Biochemist: The target is a putative beta-lactamase-inhibitor-like PepSY-like domain-containing protein from Flavobacterium.

Target sequence: MTTKFGLQKTLLLGVASILSFACTAQKTTITLAELPAAAQSFVKANFPNQATSYIIKDKDFTETEYELKFTGGAEVEFDEKGNWKEVDANRSTMPATVLPKAIADYNAAHYKGLLVEKIEKKHWGYKLEFTNDLELEFDNSGKFLRIDD

Starting antibody Fv, numbered sequentially along each chain: VH: EVQLQESGPSLVKPSQTLSLTCSVTGDSITSGFRSWIRKFPGNKLEYMGYILGRSYTYYHPSLKSRISITRDTSKNQYYLQLNSVTTEDTATYYCARLLKNYWGQGTSVTVSS VL: DIVLTQSPATLSVTPGDSVSLSCRASQSINEVLHWYQQKSHESPRLLIKYATTLESGIPSRFSGSGSGTDFTLSINSVETEDFGMYFCQQLFLQPFTFGGGTKLEIK

This is the structural model for those sequences.
């Protein structure tokens, strides 16, 4: 009867170790051809003359994301399906084609001469940052919602 | 604690240039809409313009030919110049960062001979 | 420029009354309208952001409503500290114009 307790303790330790490993995030380097088709199309349309520096597939237990860095400094984050979530120009120029038309039109009419540093796609709409830390928010249709600084 | 304080003359003669200083503590003027607003006799508010970042400025169209807003980041100050003033420029002048609700106390300026 | 028309120009009330102040825009400004209070010898004080959002530290007796061209500031049960000037401002289109103001005064 004493041998049954030793085996049960060993099994419990093994199960706990497996669960701990399953919670670990994973990052792997991939090629452009390994991005989802939508992400490849986005790169071709908006960054046609830029070489990639690296592409990271970032998987955790809630989602998979893709991070692309161009040699010019710009960065793009994509969701699991290859739809862009964030474009950060960093030290480069934001391609005009990245901005939805309604947003580009609003900026041209109201904030001419400001340079867009970053655009994020949110579930509620879009958030823009200019190089001087001005922030604008738009809804999913590109309607201006608010300004922050 | 953020503080904005206007300084400059309280009396200016017609045709002269009005020059005001906004001194800012607790907040860097390199960020935000660094605005000038004035309140006329009769409690009318006018948004005069702003400087944003290093050199981006916007001026109310009615003032565009006579207004200049500049800054000095080493002193954390920004400035209003209003050329060719008339008695219609008599007002209380405020500096502000509107989106953060930071306002100076205001300075009264009278344009009179 | 976008013109904001505030009405009434003057509103005389007794403490405890509830009031509504109107701001009408010359064109749609979505919800991009702020409300300010200015008491005698003080700087303007932000009350409401984006038509409806109460600023931190502002009493809940203040509320805002409206969108497009018609906006309302409501004060439920006016208190003695509420007397003064009230301004609306739009931040939709530069220049960021103010309304002409409503004076809230004691009856």
């Amino acid at each position: 009867m004493t041998t049954k307790f030793g085996l049960q303790k060993t099994l419990l330790l093994g199960v706990a170790s497996i669960l701990s490993f399953a919670c670990t995030a994973q990052k792997t380097t991939i090629t452009l051809a390994e991005l989802p088709a939508a992400a490849q199309s986005f790169v071709k349309a908006n960054f046609p003359n830029q070489a990639t520096s690296y592409i990271i597939k970032d998987k955790d237990f809630t989602e998979t994301e893709y991070e692309l860095k161009f040699t010019g400094g710009a960065e793009v984050e994509f969701d699991e399906k290859g739809n862009w979530k964030e474009v950060d120009a960093n030290r480069s120029t934001m391609p005009a084609t990245v901005l939805p038309k309604a947003i580009a039109d609003y900026n041209a009419a109201h904030y001419k001469g400001l340079l867009v540093e970053k655009i994020e796609k949110k579930h509620w709409g879009y958030k823009l940052e200019f190089t001087n830390d001005l922030e604008l928010e738009f809804d999913n249709s590109g309607k201006f919602l608010r300004i922050d600084d | 604690e953020v503080q904005l304080q206007e300084s400059g003359p309280s009396l200016v003669k017609p045709s002269q240039t009005l020059s005001l200083t906004c001194s800012v503590t607790g907040d860097s003027i390199t960020s935000g809409f660094r605005s000038w607003i004035r309140k006329f006799p009769g409690n009318k508010l006018e948004y005069m313009g702003y400087i944003l970042g290093r050199s981006y400025t916007y001026y109310h169209p009615s003032l565009k030919s006579r207004i200049s807003i500049t800054r000095d980041t080493s002193k954390n100050q920004y400035y209003l110049q209003l050329n060719s003033v008339t008695t219609e420029d008599t007002a209380t002048y405020y500096c502000a960062r509107l989106l953060k609700n930071y306002w100076g106390q205001g300075t009264s300026v009278t344009v009179s001979s | 420029d976008i013109v904001l028309t505030q009405s009434p120009a003057t509103l005389s009330v007794t403490p405890g009354d509830s009031v509504s102040l109107s701001c009408r825009a010359s064109q749609s400004i979505n919800e991009v309208l702020h409300w300010y209070q200015q008491k005698s010898h003080e700087s303007p004080r932000l009350l409401i952001k984006y038509a409806t959002t109460l600023e931190s530290g502002i009493p809940s007796r203040f509320s805002g409503s409206g969108s497009g061209t018609d906006f309302t500031l409501s004060i439920n049960s006016v208190e003695t500290e509420d007397f003064g000037m009230y301004f609306c401002q739009q931040l939709f289109l530069q220049p960021f114009t103010f309304g002409g103001g409503t004076k809230l005064e004691i009856k």

Structural biologist: The structures and binding effects are predictions, not measurements, and may be mistaken.

Biochemist: The first step is light N30L with light V32A. Light N30 rests against target K143 and hydrogen-bonds to the backbone of target F144, a residue light V32 also contacts. What happens?

Structural biologist: Predicted affinity decreases, so the starting Fv remains the working design. The leucine keeps K143 but cannot make the hydrogen bond, and the alanine has no lasting contact. Heavy L52 also loses target L134. A looser hold around F144 is the likely cost.

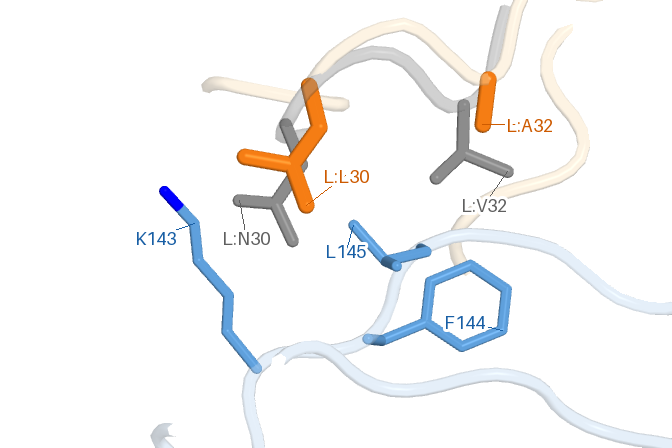
Light N30L and V32A beside target K143, F144 and L145, with old side chains gray, new ones orange and target residues blue. Dashes in these pictures mark polar contacts in a single prediction; the text counts only contacts that most of the models share.

Biochemist: What about heavy L52Q with light L91I? Heavy L52 lies against target N132 and L134, while light L91 grazes target F144 and I147.

Structural biologist: That pair is far inferior by the score, and no reliable binding mode emerges. Polar glutamine may suit L134 poorly, but there are no trustworthy contacts to check that against.

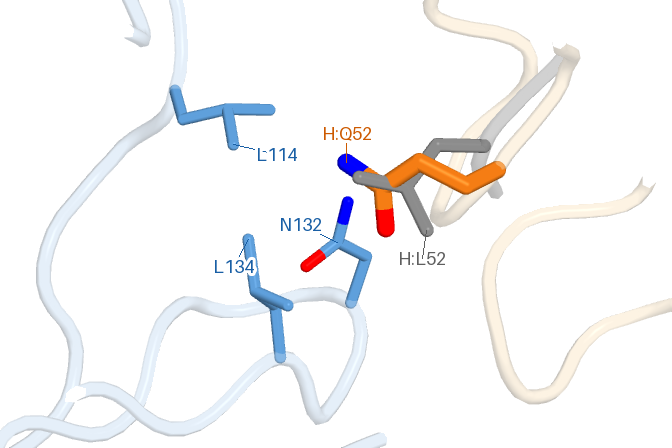
Heavy L52Q overlaid on the earlier pose, near target L114, N132 and L134.

Biochemist: Next come heavy L99T and light F96L. Heavy L99, in CDR-H3, covers target I147, D148 and D149; light F96 just brushes target Y111.

Structural biologist: Predicted affinity decreases. Threonine keeps I147 and D149 and hydrogen-bonds to the latter, but loses D148, and light L96 has no steady partner. The antibody shifts, and CDR-L3 loses hydrogen bonds to target Y106 and H110, which probably outweighs the new bond.

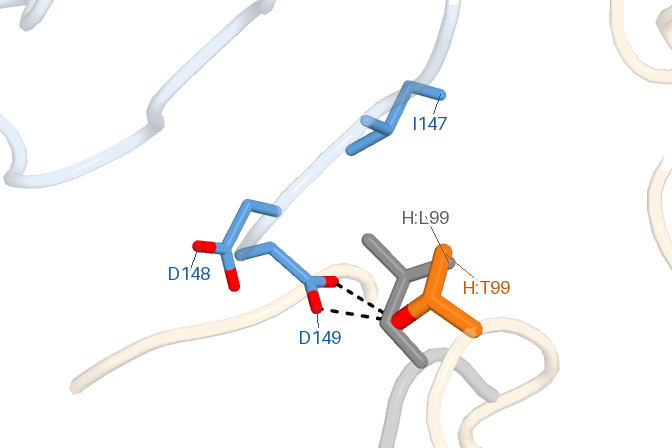
Heavy L99T beside target I147, D148 and D149.

Biochemist: And heavy G53N with light Q94L? The glycine has no regular contact, and the glutamine hydrogen-bonds to the backbone of target H110.

Structural biologist: By the score, this is inferior. The asparagine reaches target N132 and the leucine meets target Y111, but the H110 bond is gone. Added packing apparently fails to replace it.

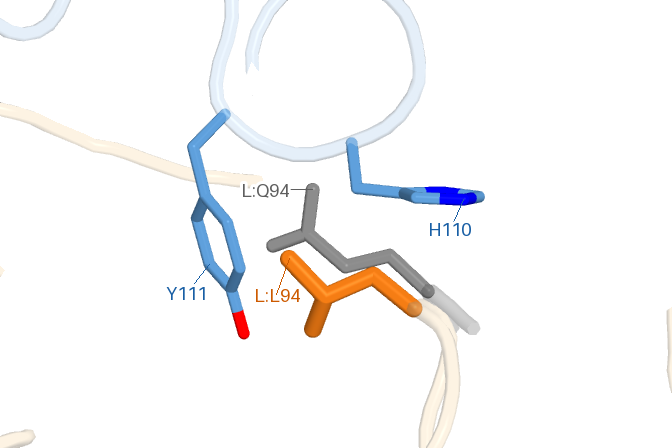
Light Q94L beside target H110 and Y111.

Biochemist: Take heavy Y56V with light V32F. Heavy Y56 hydrogen-bonds to target K112's backbone and leans on target L114; light V32 contacts target F144.

Structural biologist: Predicted affinity decreases sharply, with no dependable pose. Valine lacks tyrosine's reach and hydroxyl, and phenylalanine could crowd F144, though both explanations are conjecture.

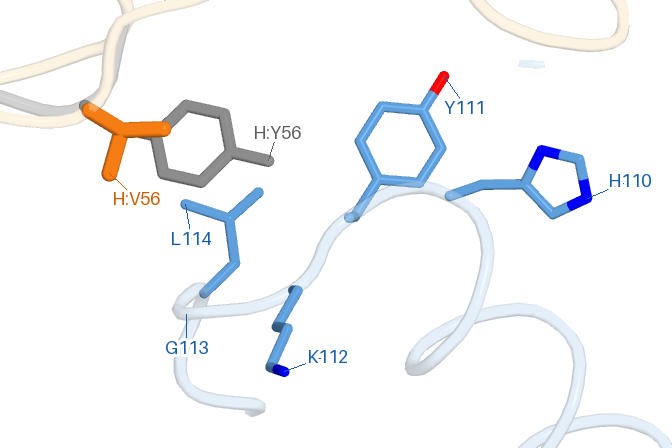
Heavy Y56V overlaid on the earlier pose, along target H110 through L114.

Biochemist: How about heavy K100H with light N30L? The lysine forms a salt bridge with target D148, and the asparagine holds target K143 and the F144 backbone.

Structural biologist: The result is inferior by the score. Histidine trades the salt bridge for a hydrogen bond to target D149, while leucine touches K143 and F144 without bonding. Mostly neutral histidine probably suits this acidic patch less well, though either mutation could be responsible.

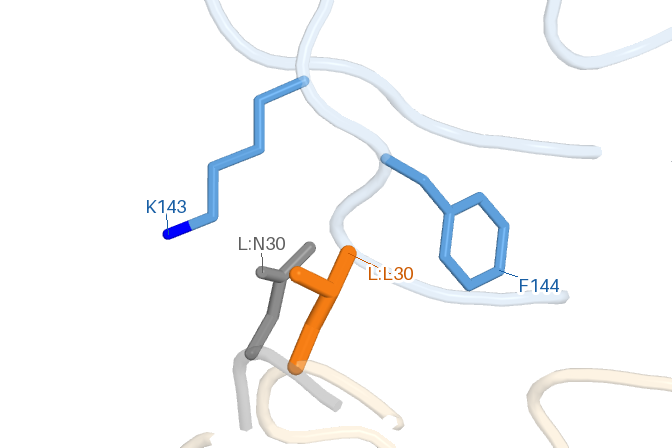
Light N30L beside target K143 and F144.

Biochemist: Now light L93I and light F96W, both in CDR-L3. The leucine sits against target H110, and the phenylalanine skims target Y111.

Structural biologist: Predicted affinity increases, and both mutations enter the working design. Isoleucine keeps H110, while tryptophan lightly touches target I147 as well as Y111. The larger ring may fill spare room, but such small contact changes do not really explain the gain.

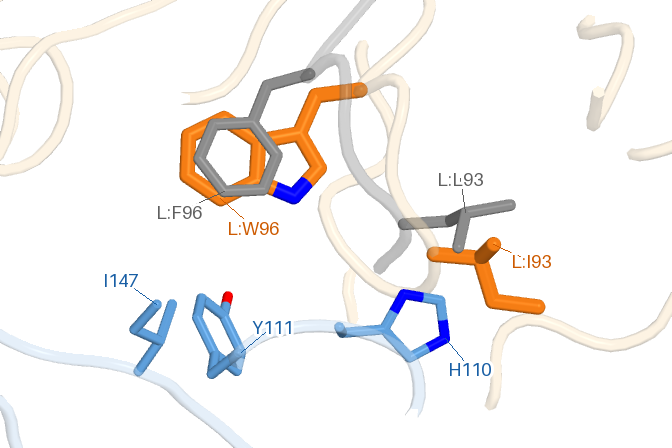
Light L93I and F96W near target H110, Y111 and I147.

Biochemist: What follows from light Y50V with the reversal light W96F? Light Y50, in CDR-L2, lies against target R146 and hydrogen-bonds to target I147's backbone. The tryptophan has those two faint contacts.

Structural biologist: This step is far inferior by the score. Valine retains R146 without the hydrogen bond, and phenylalanine keeps both faint contacts. Heavy F33 and R97 lose hydrogen bonds to target D149, although heavy K100 now touches it. The tyrosine may help seat this end of the target against both chains.

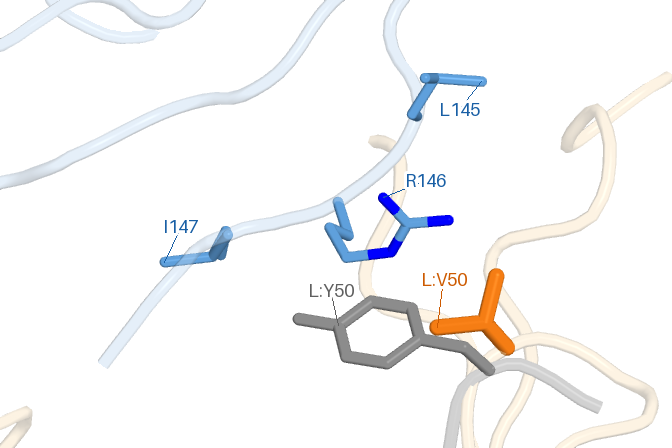
Light Y50V beside target L145, R146 and I147.

Biochemist: Consider heavy K100R with light Q94K. Heavy K100 pairs with target D148, and light Q94 bonds to the backbone of target H110.

Structural biologist: The pair is superior by the score and is carried forward. Arginine bridges both target D148 and D149, plausibly because its broad charged group can span them. Light K94 keeps the H110 bond, adds another through its own backbone, and rests on target Y111. Heavy Y56 also gains packing against target K112. Either mutation, or both, could account for the gain.

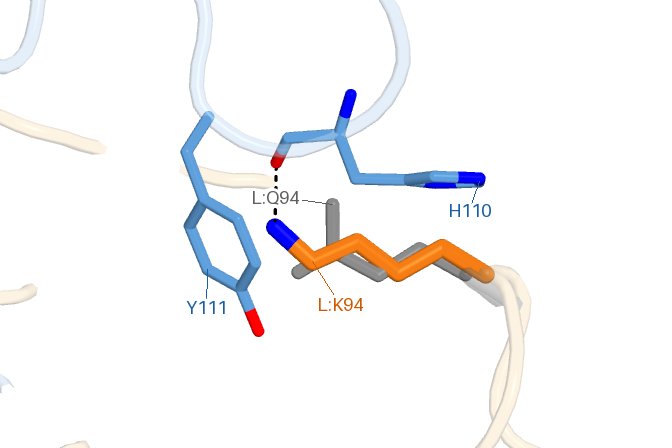
Light Q94K beside target H110 and Y111.

Biochemist: Then heavy R97F with light Y50D? Heavy R97 holds target D149 by a salt bridge and a bond to its backbone; light Y50 engages target R146 and I147.

Structural biologist: There is a large decrease in predicted affinity, and the antibody cannot be placed with confidence. Presumably, removing a positive charge and adding a negative one suits the target's acidic end badly, even with R146 nearby.

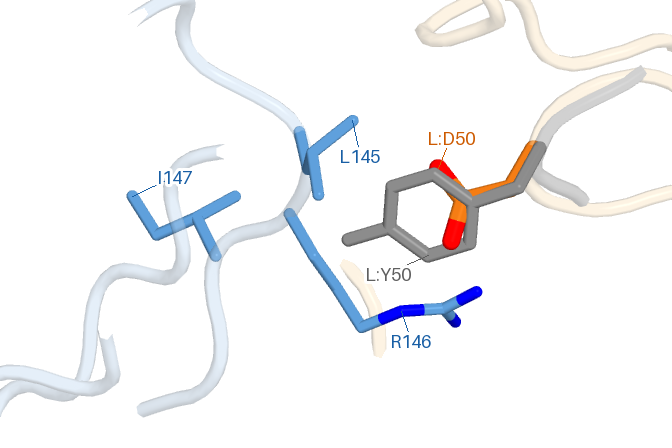
Light Y50D overlaid on the earlier pose, near target L145, R146 and I147.

Biochemist: What of heavy L52K with light F92I? Heavy L52 now only grazes target L114 and N132. Light F92 contacts target F144, and its backbone bonds to target Y106.

Structural biologist: By the score it is far inferior. The antibody docks differently, with the lysine bonding to target D133's backbone and the isoleucine meeting target L115 and T131. A charge beside the target's leucines may disfavor the original arrangement, but this step does not isolate it.

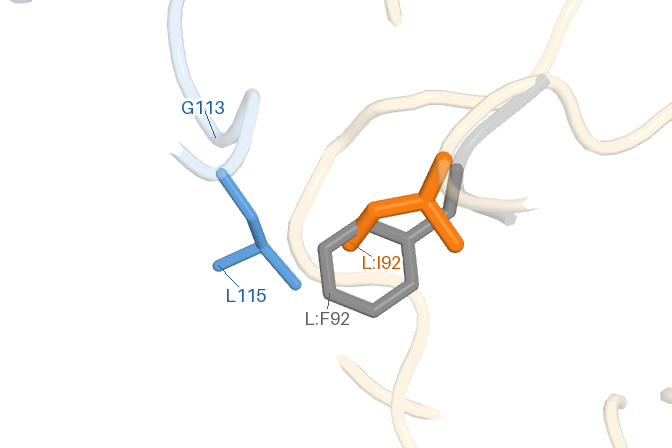
Light F92I near target G113 and L115, with the old binder overlaid on the new pose.

Biochemist: And heavy G32S with the reversal light K94Q? The glycine just reaches target D149; the lysine bonds twice to target H110 and touches target Y111.

Structural biologist: Predicted affinity decreases. Serine still only skims D149, and glutamine keeps Y111 but just one H110 bond. That loss may matter, despite added packing elsewhere on target N132, K143 and I147.

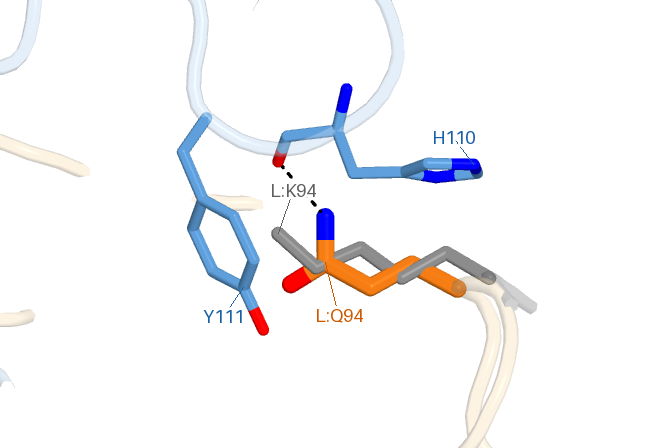
Light K94Q beside target H110 and Y111.

Biochemist: Next is heavy R100G with light K94R. Heavy R100 bridges target D148 and D149, while light K94 holds target H110 and Y111.

Structural biologist: Predicted affinity decreases greatly. Glycine forfeits both salt bridges, and heavy F33 and R97 lose their hydrogen bonds to D149. Light R94 lies against H110 and keeps one bond to it. The weakened grip on the aspartates is probably the larger cost.

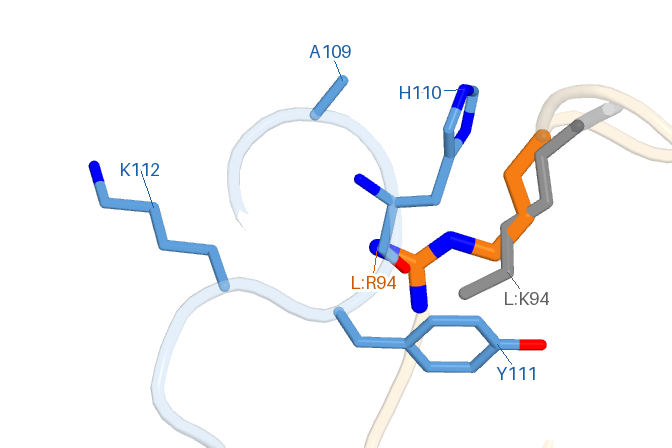
Light K94R beside target A109, H110, Y111 and K112.

Biochemist: Suppose light K94R comes with light I93V instead. Both existing residues engage target H110, and the lysine also meets target Y111.

Structural biologist: That is inferior by the score, though less severely. Valine keeps H110, and arginine keeps Y111 and one H110 bond, but the bond from its own backbone is missing. Heavy Y56 and light V32 also shed some packing. Positive charge alone seems insufficient at light 94, although the valine may contribute.

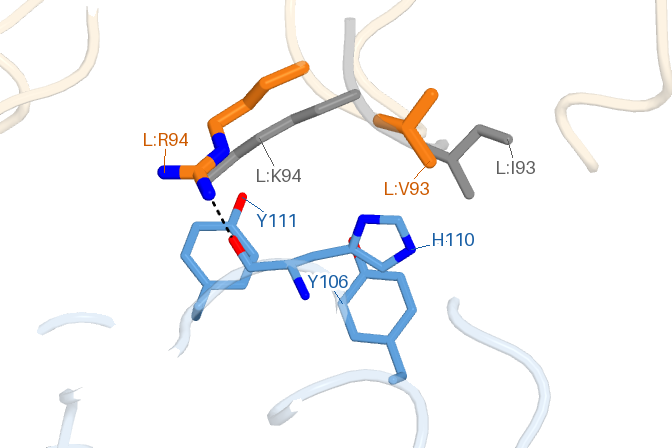
Light K94R and I93V near target Y106, H110 and Y111.

Biochemist: How do heavy L52Y and light L91A fare? Both leucines make only glancing contacts, the heavy one with target L114 and N132, the light one with target Y106 and F144.

Structural biologist: They are far inferior by the score and yield no credible pose. Those slight contacts cannot explain so large an effect; perhaps side-chain size here helps shape the antibody's loops.

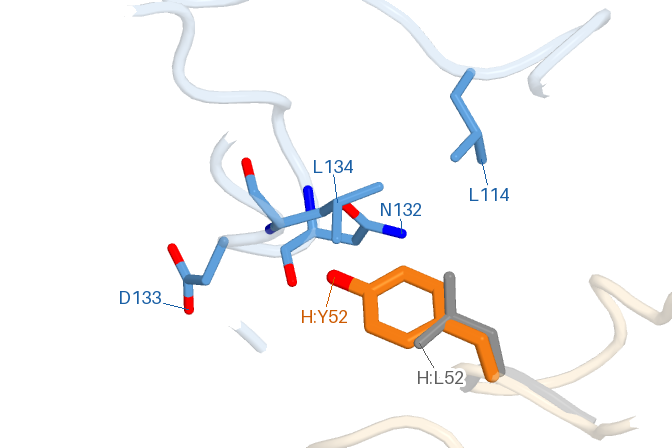
Heavy L52Y overlaid on the earlier pose, near target L114, N132, D133 and L134.

Biochemist: What about heavy Y56M with light F92E? The tyrosine lies along target Y111, K112 and L114, bonding to K112's backbone. The phenylalanine engages target Y106 and F144.

Structural biologist: Predicted affinity decreases steeply. Methionine touches target G113 and L114 without the hydrogen bond, and glutamate hardly reaches Y106 or F144. Light N30 and K94 each lose a hydrogen bond too. A carboxylate likely fits that aromatic patch poorly, and the missing hydroxyl may add to the cost.

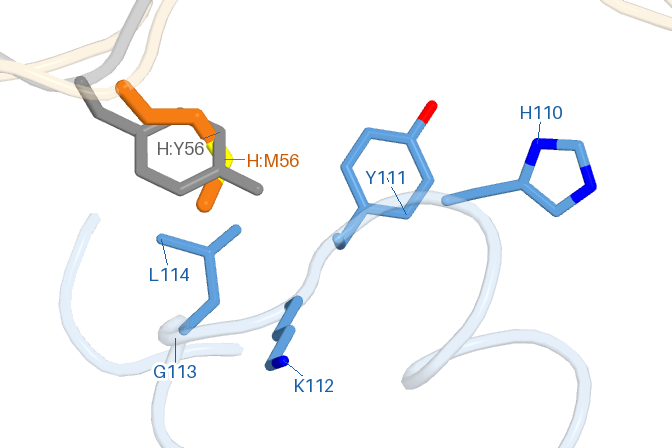
Heavy Y56M along target H110 through L114.

Biochemist: And heavy F33I with light F92L? Heavy F33, in CDR-H1, contacts target Y111, L134, I147 and D149, bonding to D149 through its own backbone. Light F92 bonds to target Y106 and rests on target F144.

Structural biologist: Predicted affinity increases, and the working design takes both. Isoleucine keeps L134 and the D149 bond; leucine keeps its predecessor's contacts and adds packing on Y106. Heavy L52 settles against target N132 and L134, and light N30 against target K143, while heavy Y56 loses Y111 and light V32 loses target L145. Smaller hydrophobic side chains may let the surfaces fit better, but neither mutation can be credited alone.

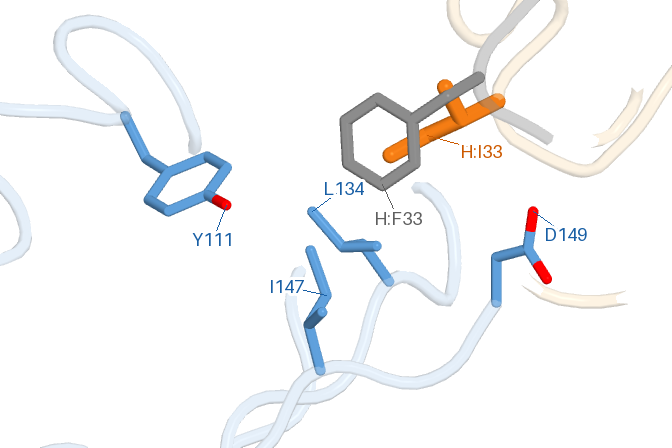
Heavy F33I among target Y111, L134, I147 and D149.

Biochemist: Which design comes out best overall?

Structural biologist: The one carrying heavy F33I and K100R with light F92L, L93I, Q94K and F96W. It is far superior to the start by the score, and its interface is predicted with confidence.

Final sequences: VH: EVQLQESGPSLVKPSQTLSLTCSVTGDSITSGIRSWIRKFPGNKLEYMGYILGRSYTYYHPSLKSRISITRDTSKNQYYLQLNSVTTEDTATYYCARLLRNYWGQGTSVTVSS VL: DIVLTQSPATLSVTPGDSVSLSCRASQSINEVLHWYQQKSHESPRLLIKYATTLESGIPSRFSGSGSGTDFTLSINSVETEDFGMYFCQQLLIKPWTFGGGTKLEIK

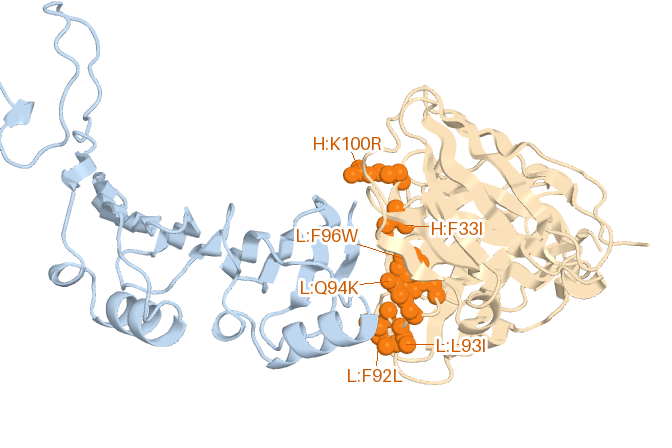
The whole final complex, with the target pale blue, the binder pale orange and side chains that differ from the start as orange spheres.

Biochemist: So what does this target want from a binder?

Structural biologist: The predictions favor positive charge facing target D148 and D149, supplied by arginines at heavy 97 and 100, with heavy L99 packed alongside. They also favor side chains that hydrogen-bond to exposed target backbone: heavy Y56 to K112, light N30 to F144, light Y50 to I147 and light K94 to H110.

Between those anchors, they favor moderately sized hydrophobic residues: heavy I33 and L52 on target L134, light V32 and L92 on target F144, and light I93 on target H110. Light L91 and W96 look worth keeping despite their sparse contacts.

They disfavor removing the CDR-H3 charges, replacing the backbone-binding side chains with nonpolar ones, putting an acid at light 92, and placing polar, charged or bulky residues at heavy 52. Since every step pairs two mutations, each preference at a single position remains an inference.